# Mutating a nanobody against a bacterial Sel1 repeat protein

The target is a Sel1 repeat family protein from bacteria.

Target sequence: MKKLYAGILSVSLMFFSINALGEAPSQTEISEWRREGEKGNPVAAYNLGLMYAKGDGVRQNYFEALKWYRIAADKGDISAQFNLGMLYREGQGVRQNFTEAARIFKGIAEKGFPEAQNELGMMYEKGQGVHQDYDEALKYYRMSAAKKYAKAQYNLGSAYESGRGTRQDMKEAKEWYGKACDNGLQQGCDAYRRLNESGH

Starting nanobody, numbered sequentially along the chain: EVQLVESGGGLVQPGGSLRLSCAASGRTFSIRAIGWFRQAPGQEREFVALILWNSDYTDYSDSAKGRFTISRDNAKNTVYLQMNSLKPEDTGVYFCAAEATGRLRFDYWGQGTQVTVSS

Predicted complex (target, then binder):
Amino acid sequence: MKKLYAGILSVSLMFFSINALGEAPSQTEISEWRREGEKGNPVAAYNLGLMYAKGDGVRQNYFEALKWYRIAADKGDISAQFNLGMLYREGQGVRQNFTEAARIFKGIAEKGFPEAQNELGMMYEKGQGVHQDYDEALKYYRMSAAKKYAKAQYNLGSAYESGRGTRQDMKEAKEWYGKACDNGLQQGCDAYRRLNESGH
Amino acid sequence: EVQLVESGGGLVQPGGSLRLSCAASGRTFSIRAIGWFRQAPGQEREFVALILWNSDYTDYSDSAKGRFTISRDNAKNTVYLQMNSLKPEDTGVYFCAAEATGRLRFDYWGQGTQVTVSS
């Protein structure tokens, strides 16, 4: 069958490439993502942003990543908003700005995005871009941990172990570390074992 | 991981309507977008519609515009494709698919539901 329907196929190829997870994008995919991203397509824009952030199929370029993530974020892509927040937090492709990162994370944490809830919790713990507040940190860790985000479960366990924002409670700490372990975080497994071996 | 299950396919006459459902489960917090795709026998899989998981942004193929509507019920983690004014050309297996945070492309796919439009 010939190329008589090629125009429709180009969009279809870009949105549902069934190549194996983790394969570098092809130059054809990149070209189509650029075309669609310039039109404001948030799926294509996110893919370009991620590609440039990782250097996957192109030379890594955080300035390009930021530009493309902005397009997707403006269309309401919460994952793109999160990645923008990380670029500001790390000063990648933009001057480091904890206040802007915290503002972004707060906006999407309130929408239930557990990665942002965990990041915002850590920023409250350290006073980065917000006034240090262990009670706020614990609140966000609990929200994220309830969605089984392993890093937040670990951070909640650490808060109980240290008595940060709560009374010290080694039993609660061990339980949360165990949940982090069950959800695939080795650091949680190690912490659970450490507490278990010390008699808790 | 995200699991997707389609339902609502069937046999319908030209001009008829169907509503497809795509129920998501598992790590649904990681979903960025849900898309509907279709594949007719002997044809490549083609895009039909998409919706962002956490916004009202939608997009449609030229063949779907004006006839199909994608929508979302966040409480049920379910995306719908309302298909009106169906034509024999709409016959095929309809798949829902998800793009997830930190991944390129649509990586999670349902098993598909058959839609047949014939007189």
């Amino acid at each position: 069958m010939k190329k008589l329907y090629a125009g429709i196929l180009s969009v279809s190829l870009m949105f549902f490439s069934i190549n194996a997870l983790g394969e570098a994008p092809s130059q054809t995919e990149i070209s189509e993502w650029r075309r669609e991203g310039e039109k404001g397509n948030p799926v294509a824009a996110y893919n370009l942003g991620l590609m440039y952030a990782k250097g996957d199929g192109v030379r890594q370029n955080y300035f390009e990543a930021l530009k493309w993530y902005r397009i997707a974020a403006d269309k309401g892509d919460i994952s793109a908003q999160f990645n923008l927040g990380m670029l500001y937090r790390e000063g990648q492709g933009v001057r480091q700005n904890f206040t802007e990162a915290a503002r972004i994370f707060k906006g999407i944490a309130e929408k239930g995005f557990p990665e942002a809830q965990n990041e915002l919790g850590m920023m409250y713990e350290k006073g980065q871009g917000v006034h240090q507040d262990y009670d706020e940190a614990l609140k966000y860790y609990r929200m994220s941990a309830a969605k089984k985000y392993a890093k937040a479960q670990y951070n909640l366990g650490s808060a109980y172990e240290s008595g940060r924002g709560t009374r010290q409670d080694m039993k609660e700490a061990k339980e949360w570390y165990g949940k982090a372990c069950d959800n695939g975080l080795q650091q949680g497994c190690d912490a659970y074992r450490r507490l278990n071996e010390s008699g808790h | 991981e995200v699991q997707l299950v389609e339902s609502g396919g069937g046999l319908v006459q030209p001009g008829g309507s169907l509503r497809l459902s795509c129920a998501a489960s598992g790590r649904t917090f990681s979903i960025r977008a849900i898309g509907w795709f279709r594949q007719a026998p002997g044809q490549e899989r083609e895009f039909v519609a998409l919706i962002l998981w956490n916004s009202d942004y939608t997009d449609y193929s030229d063949s779907a515009k004006g006839r199909f509507t994608i929508s979302r019920d966040n409480a049920k983690n379910t995306v719908y494709l309302q298909m009106n004014s169906l034509k024999p050309e709409d016959t095929g297996v309809y798949f829902c698919a998800a793009e997830a945070t930190g991944r390129l492309r649509f990586d999670y796919w349902g098993q598909g539901t058959q839609v047949t439009v014939s007189s």

Nothing here is measured in the laboratory; all structures and binding effects are computational predictions.

## Trial 1: F106L

The binder's F106, in CDR3, rests against target F15. Following F106L, how does the nanobody compare with the starting design?

It is predicted to bind worse, so the starting design remains the current lead. Leucine meets target M14 and I18 instead, and the nanobody shifts. Binder F47 gains target V11, but binder L104 leaves target P25 and binder R105 loses its salt bridge to target E29. The smaller side chain may seat CDR3 less well.

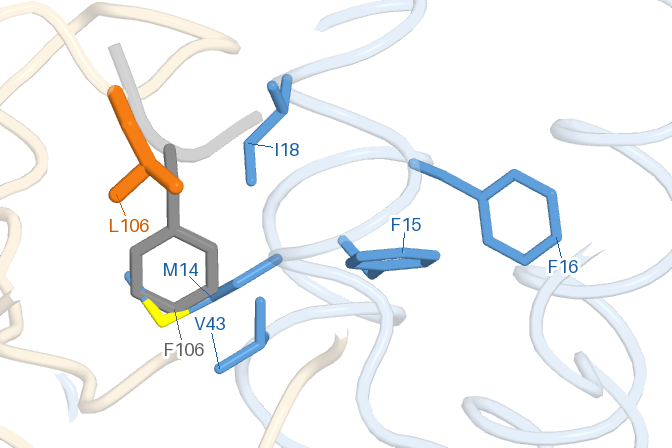
F106L, with the old side chain in gray, the new one in orange, and target residues including M14, F15 and I18 in blue. In every panel, a dashed line is a polar contact in that particular model; some don't hold up in repeat predictions, and the text doesn't count them.

## Trial 2: R32H

In CDR1, binder R32 lies against target Y46 and S79 and forms a salt bridge with D77. Does R32H damage binding?

It does: predicted binding suffers badly, and the mutation is dropped. The variant cannot be placed reliably on the target, so its contacts are unknown. Histidine, shorter and mostly uncharged, probably gives up the salt bridge without reaching far enough to replace it.

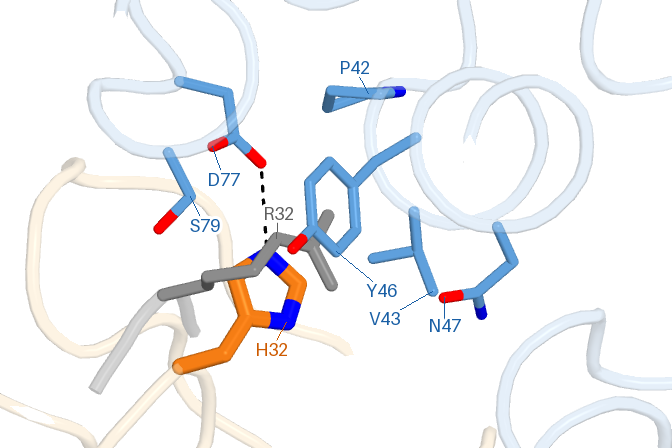
R32H beside target Y46, D77 and S79.

## Trial 3: E99Q

Binder E99, in CDR3, only grazes target V43 and N47. If the E99Q variant were built, would it beat the current lead at binding?

Most likely, yes, and E99Q is carried forward. Glutamine hydrogen bonds to target N47, and so does the backbone of binder L104. An amide is about the size of the old carboxylate but is neutral and can donate hydrogen bonds, which may suit this uncharged spot on the target helix.

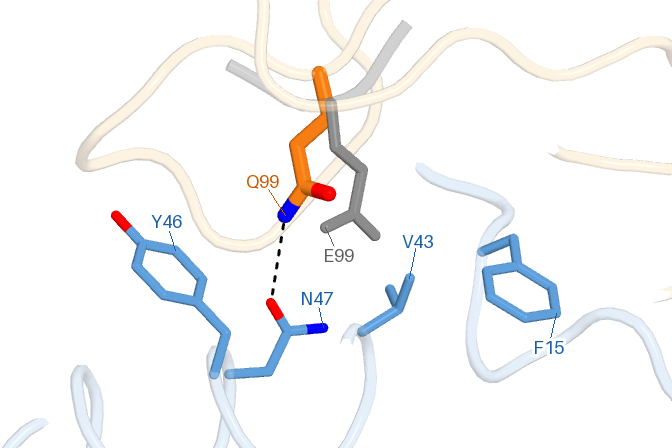
E99Q with target V43, Y46 and N47.

## Trial 4: R32D

In the current lead, binder R32 hydrogen bonds to the backbone of target P42, while still touching Y46 and S79 and pairing with D77. Is R32D bad news for binding?

Yes, predicted binding falls sharply, and arginine stays. No dependable bound arrangement emerges. A plausible reason is that aspartate is too short to preserve the packing and brings a negative charge toward target D77.

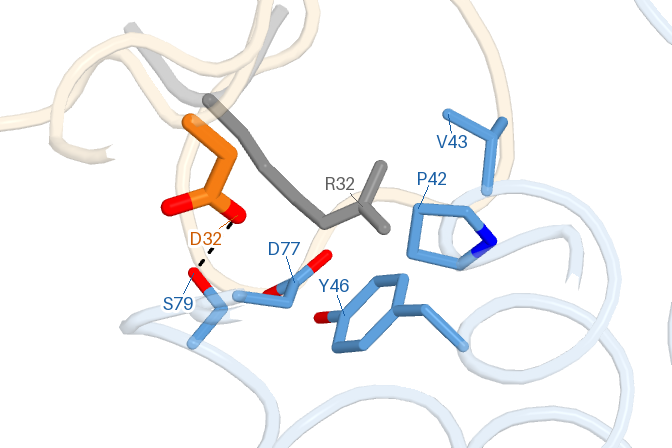
R32D near target P42, Y46, D77 and S79.

## Trial 5: R32Y

R32Y replaces the same binder arginine, with its links to target P42, Y46, D77 and S79. What does it do to the strength of the complex?

It is predicted to strengthen it, and R32Y joins E99Q in the current lead. Tyrosine fits against target V43, Y46, D77 and S79 and hydrogen bonds to D77. The gain comes despite losses elsewhere: binder L52 and S55 ease away from target P42 and G76, and binder T101 loses its hydrogen bond to target S79. The salt bridge appears dispensable when a long side chain supplies both packing and a hydrogen bond donor.

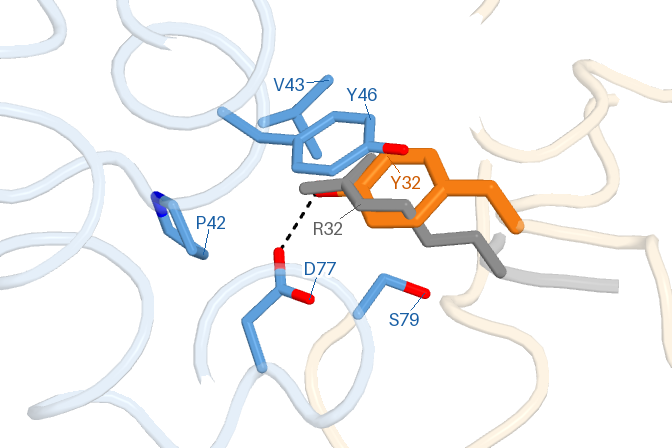
R32Y among target V43, Y46, D77 and S79.

## Trial 6: Y57M

Binder Y57, in CDR2, hydrogen bonds to target N41 and leans on P42 and V43. Is the Y57M variant likely to gain or lose affinity?

It is likely to lose affinity, so tyrosine is kept. Methionine touches target P42, K75 and G76 but lets go of N41 and V43. Its flexible chain has no hydroxyl, and the new contacts apparently do not repay the loss.

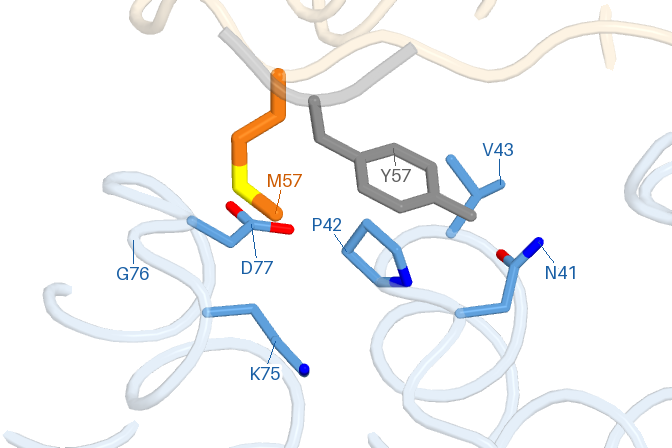
Y57M with target N41, P42, V43, K75 and G76.

## Trial 7: Y32V

Binder Y32 sits among target V43, Y46 and S79 and hydrogen bonds to D77. After Y32V, how does binding compare with that of the current lead?

The variant is computed to bind worse, and Y32 stays. Valine only brushes target D77 and S79. Binder L52 and S55 recover contacts with target P42, K75 and G76, but binder F29 loses target Y149, and binder G102 loses a backbone hydrogen bond to target K54. Valine seems too short for this site and has no polar tip for D77.

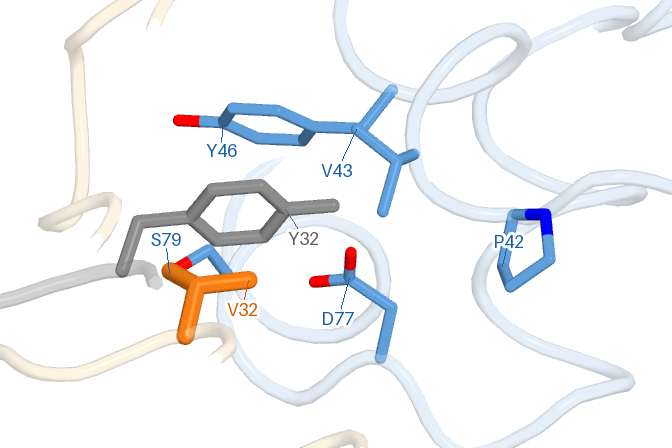
Y32V beside target V43, Y46, D77 and S79.

## Trial 8: Y57R

Y57R puts arginine in place of the binder tyrosine that contacts target N41, P42 and V43. Does this harm binding?

It does, severely, according to the prediction, and the current lead is unchanged. Arginine retains only the contact with target P42. It probably pays for bringing a charge to a largely nonpolar patch without finding a salt bridge.

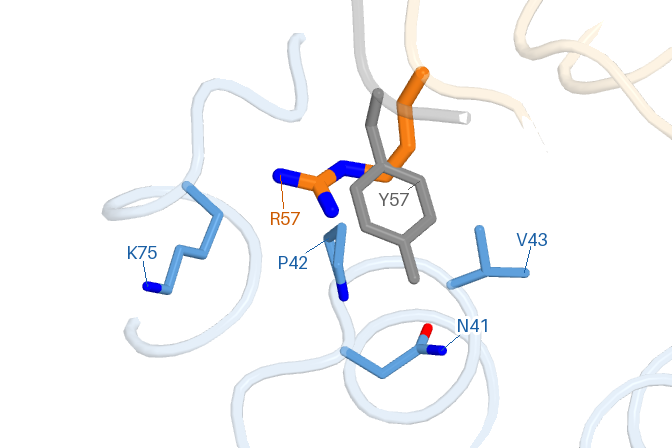
Y57R near target N41, P42 and V43.

## Trial 9: L52V

Binder L52, in CDR2, makes only glancing contact with target P42, V43 and D77. Would an L52V variant, once built, outdo the current lead?

Probably not; the two are predicted to be about even, and leucine is retained. Valine still skims target V43 and D77. Leucine seems to contribute little here, so trimming it costs little.

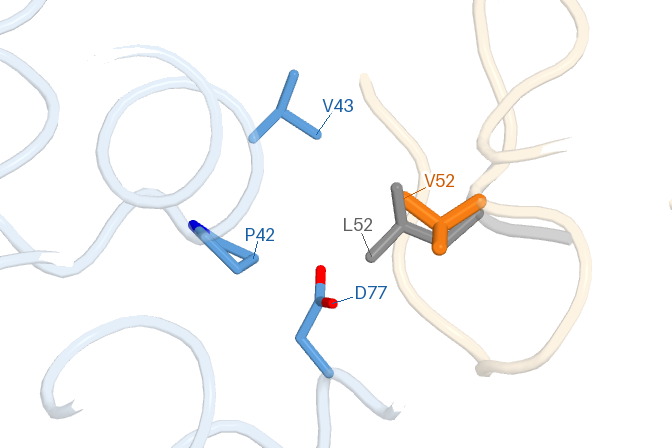
L52V with target P42, V43 and D77.

## Trial 10: F29Y

In CDR1, binder F29 lies against target P114 and Y149. Does F29Y spell trouble for binding?

No, predicted binding rises, and F29Y is carried forward with R32Y and E99Q. Tyrosine rests on the same target residues, keeping an aromatic face against their rings. No hydrogen bond to the target appears for the added hydroxyl, so the contacts do not explain the gain.

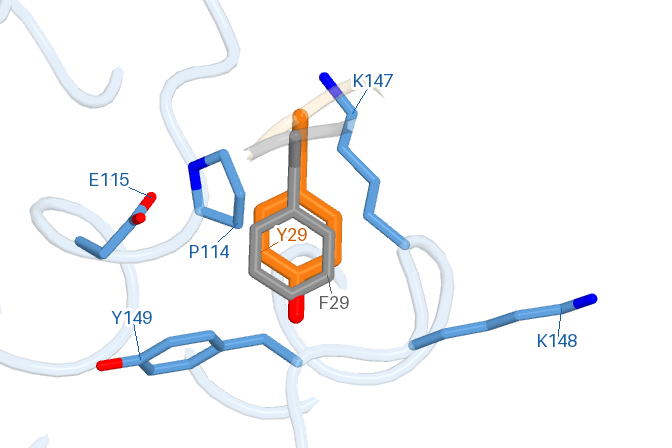
F29Y beside target P114, E115 and Y149.

## Trial 11: Y57I

Binder Y57 still hydrogen bonds to target N41 and covers P42 and V43. How does Y57I affect the strength of the complex?

Nothing notable is predicted, and tyrosine stays. Isoleucine contacts target P42, G76 and D77 as the nanobody repositions. Binder S55 gains hydrogen bonds to the backbone of target G76 and I78, while binder Y29 loses target P114. The new bonds may offset what is given up.

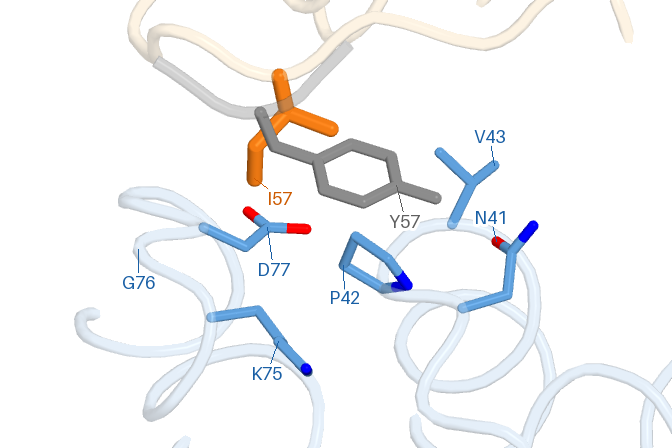
Y57I among target N41, P42, G76 and D77.

## Trial 12: L104H

Binder L104, in CDR3, nestles among target P25, W33, N47 and L50. Should the L104H variant be expected to gain or lose affinity?

Likely neither; predicted affinity holds, and the mutation is not adopted. Histidine keeps target P25, W33 and N47 but loses L50, while binder R105 adds a hydrogen bond to the backbone of target A24. A mostly neutral ring appears to be a fair substitute in this pocket.

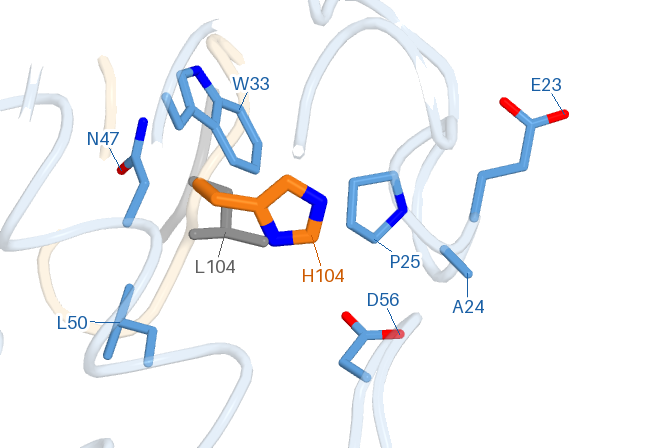
L104H with target P25, W33, N47 and L50.

## Trial 13: S55T

Binder S55, in CDR2, is just within reach of target G76. With S55T, how does the nanobody compare with the current lead?

It is predicted to bind comparably, so serine remains. Threonine hydrogen bonds to the backbone of target G76 and I78 and sits against G76 and D77. These additions bring no clear benefit, perhaps because the bonds merely replace ones the loop makes with water.

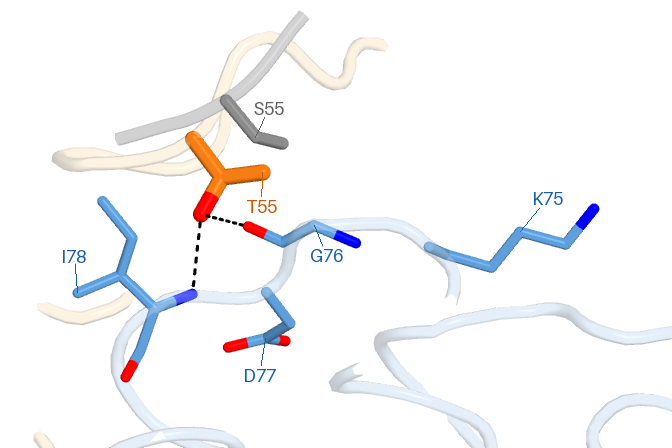
S55T beside target G76, D77 and I78.

## Trial 14: L104D

L104D changes the binder leucine that is surrounded by target P25, W33, N47 and L50. Does binding suffer?

It does in the prediction, and leucine is kept. The nanobody shifts, and aspartate touches target W33 and N47 but no longer P25 or L50. It also lies close to the negatively charged target D56. Repulsion and lost nonpolar contact probably both contribute, which would explain why histidine is better tolerated.

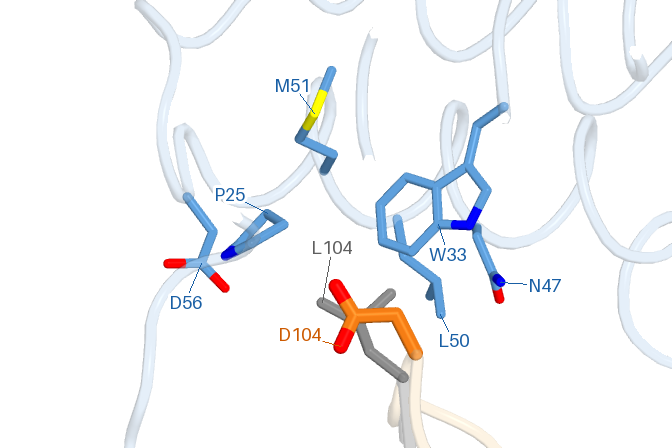
L104D near target W33, N47, L50 and D56.

## Trial 15: L52W

Binder L52 sits loosely beside target P42, V43 and D77. Supposing L52W were built, would it bind better than the current lead?

Probably not; it is predicted to fall far short and is set aside. Tryptophan presses more closely on those same target residues, but binder N54 loses its contact with target I78. The bulky ring may crowd the site and disturb how CDR2 sits.

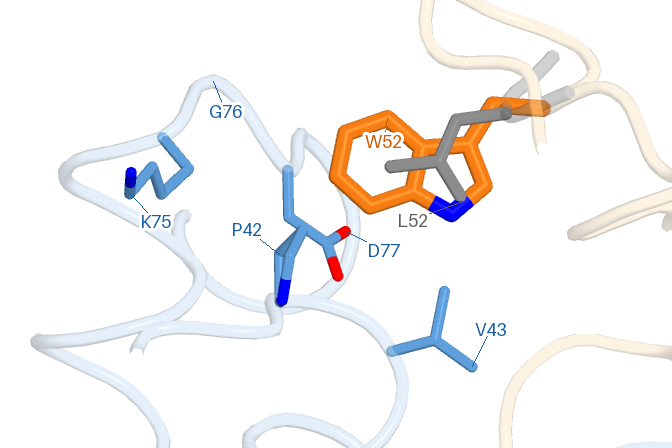
L52W with target P42, V43 and D77.

## Trial 16: L52Y

L52Y places tyrosine where the binder's leucine lightly meets target P42, V43 and D77. Is that bad news for binding?

Yes, modelled binding drops steeply, and L52 stays. Tyrosine settles against target V43 alone, and the nanobody moves on the target. Together with the valine and tryptophan results, this suggests room for a modest aliphatic side chain but not a large aromatic one.

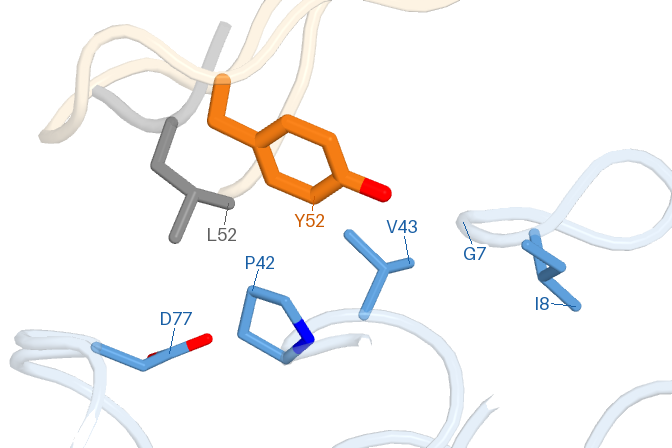
L52Y beside target P42, V43 and D77.

## Trial 17: Y57M

Y57M is now made in a lead that carries F29Y, where binder Y57 bonds to target N41 and rests on P42 and V43. What happens to the strength of the complex?

It is expected to weaken, so tyrosine is retained. Methionine holds only target P42, and the nanobody shifts. As in the earlier methionine trial, the N41 and V43 contacts vanish without the new backbone bonds that may compensate in the isoleucine variant.

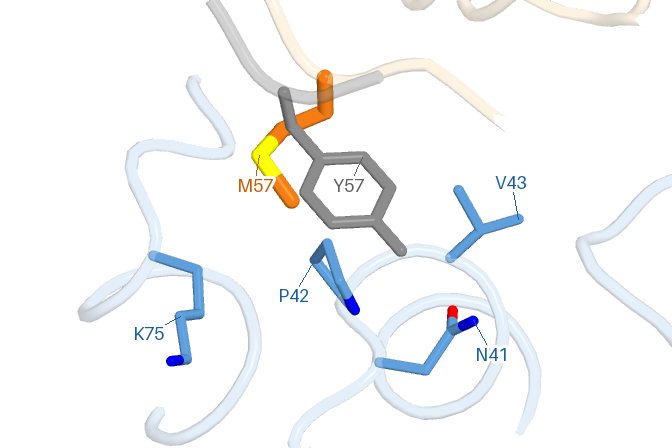
Y57M near target N41, P42, V43 and K75.

## Trial 18: R27P

Binder R27, in CDR1, hydrogen bonds to the backbone of target N183. Is R27P likely to raise or lower affinity?

Probably neither; computed affinity is about the same, and arginine remains. Proline makes no lasting contact with the target. The lost bond seems to be worth little, as is common for a flexible side chain at the edge of an interface.

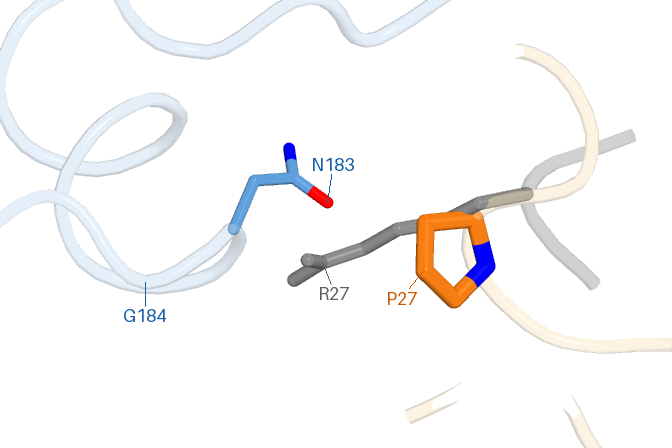
R27P with target N183 and G184.

## The design with F29Y, R32Y and E99Q

The best design overall carries F29Y, R32Y and E99Q. It is predicted to bind far better than the starting nanobody, and its interface is modelled with confidence.

Final sequence: EVQLVESGGGLVQPGGSLRLSCAASGRTYSIYAIGWFRQAPGQEREFVALILWNSDYTDYSDSAKGRFTISRDNAKNTVYLQMNSLKPEDTGVYFCAAQATGRLRFDYWGQGTQVTVSS

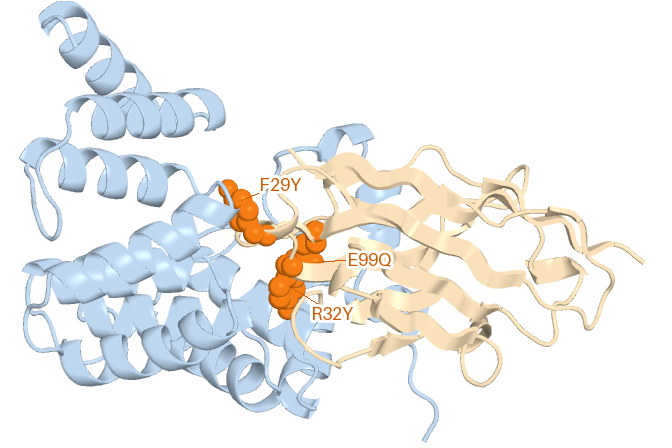
The whole final complex, with the target in pale blue, the binder in pale orange, and the side chains changed by F29Y, R32Y and E99Q as orange spheres.

## What does this target want from a binder?

In CDR1, the predictions favor a long side chain at position 32 that lies against target Y46 and S79 and offers D77 a hydrogen bond, with tyrosine ahead of arginine. At binder position 29, tyrosine is preferred to phenylalanine against target P114 and Y149.

In CDR3, they favor a neutral amide at 99 to bond with target N47, and phenylalanine over leucine at 106, near target M14 and F15. Binder position 104 accepts leucine or histidine against target P25 and W33.

In CDR2, they favor tyrosine at 57 for target N41, P42 and V43, matched only by isoleucine in a shifted arrangement, and leucine or valine at binder position 52. The mutations tried at binder positions 27 and 55 make little difference, even though they remove or add hydrogen bonds.

The predictions argue against histidine, aspartate or valine at binder position 32, large aromatics at 52, methionine or arginine at 57, and a negative charge at 104, close to target D56.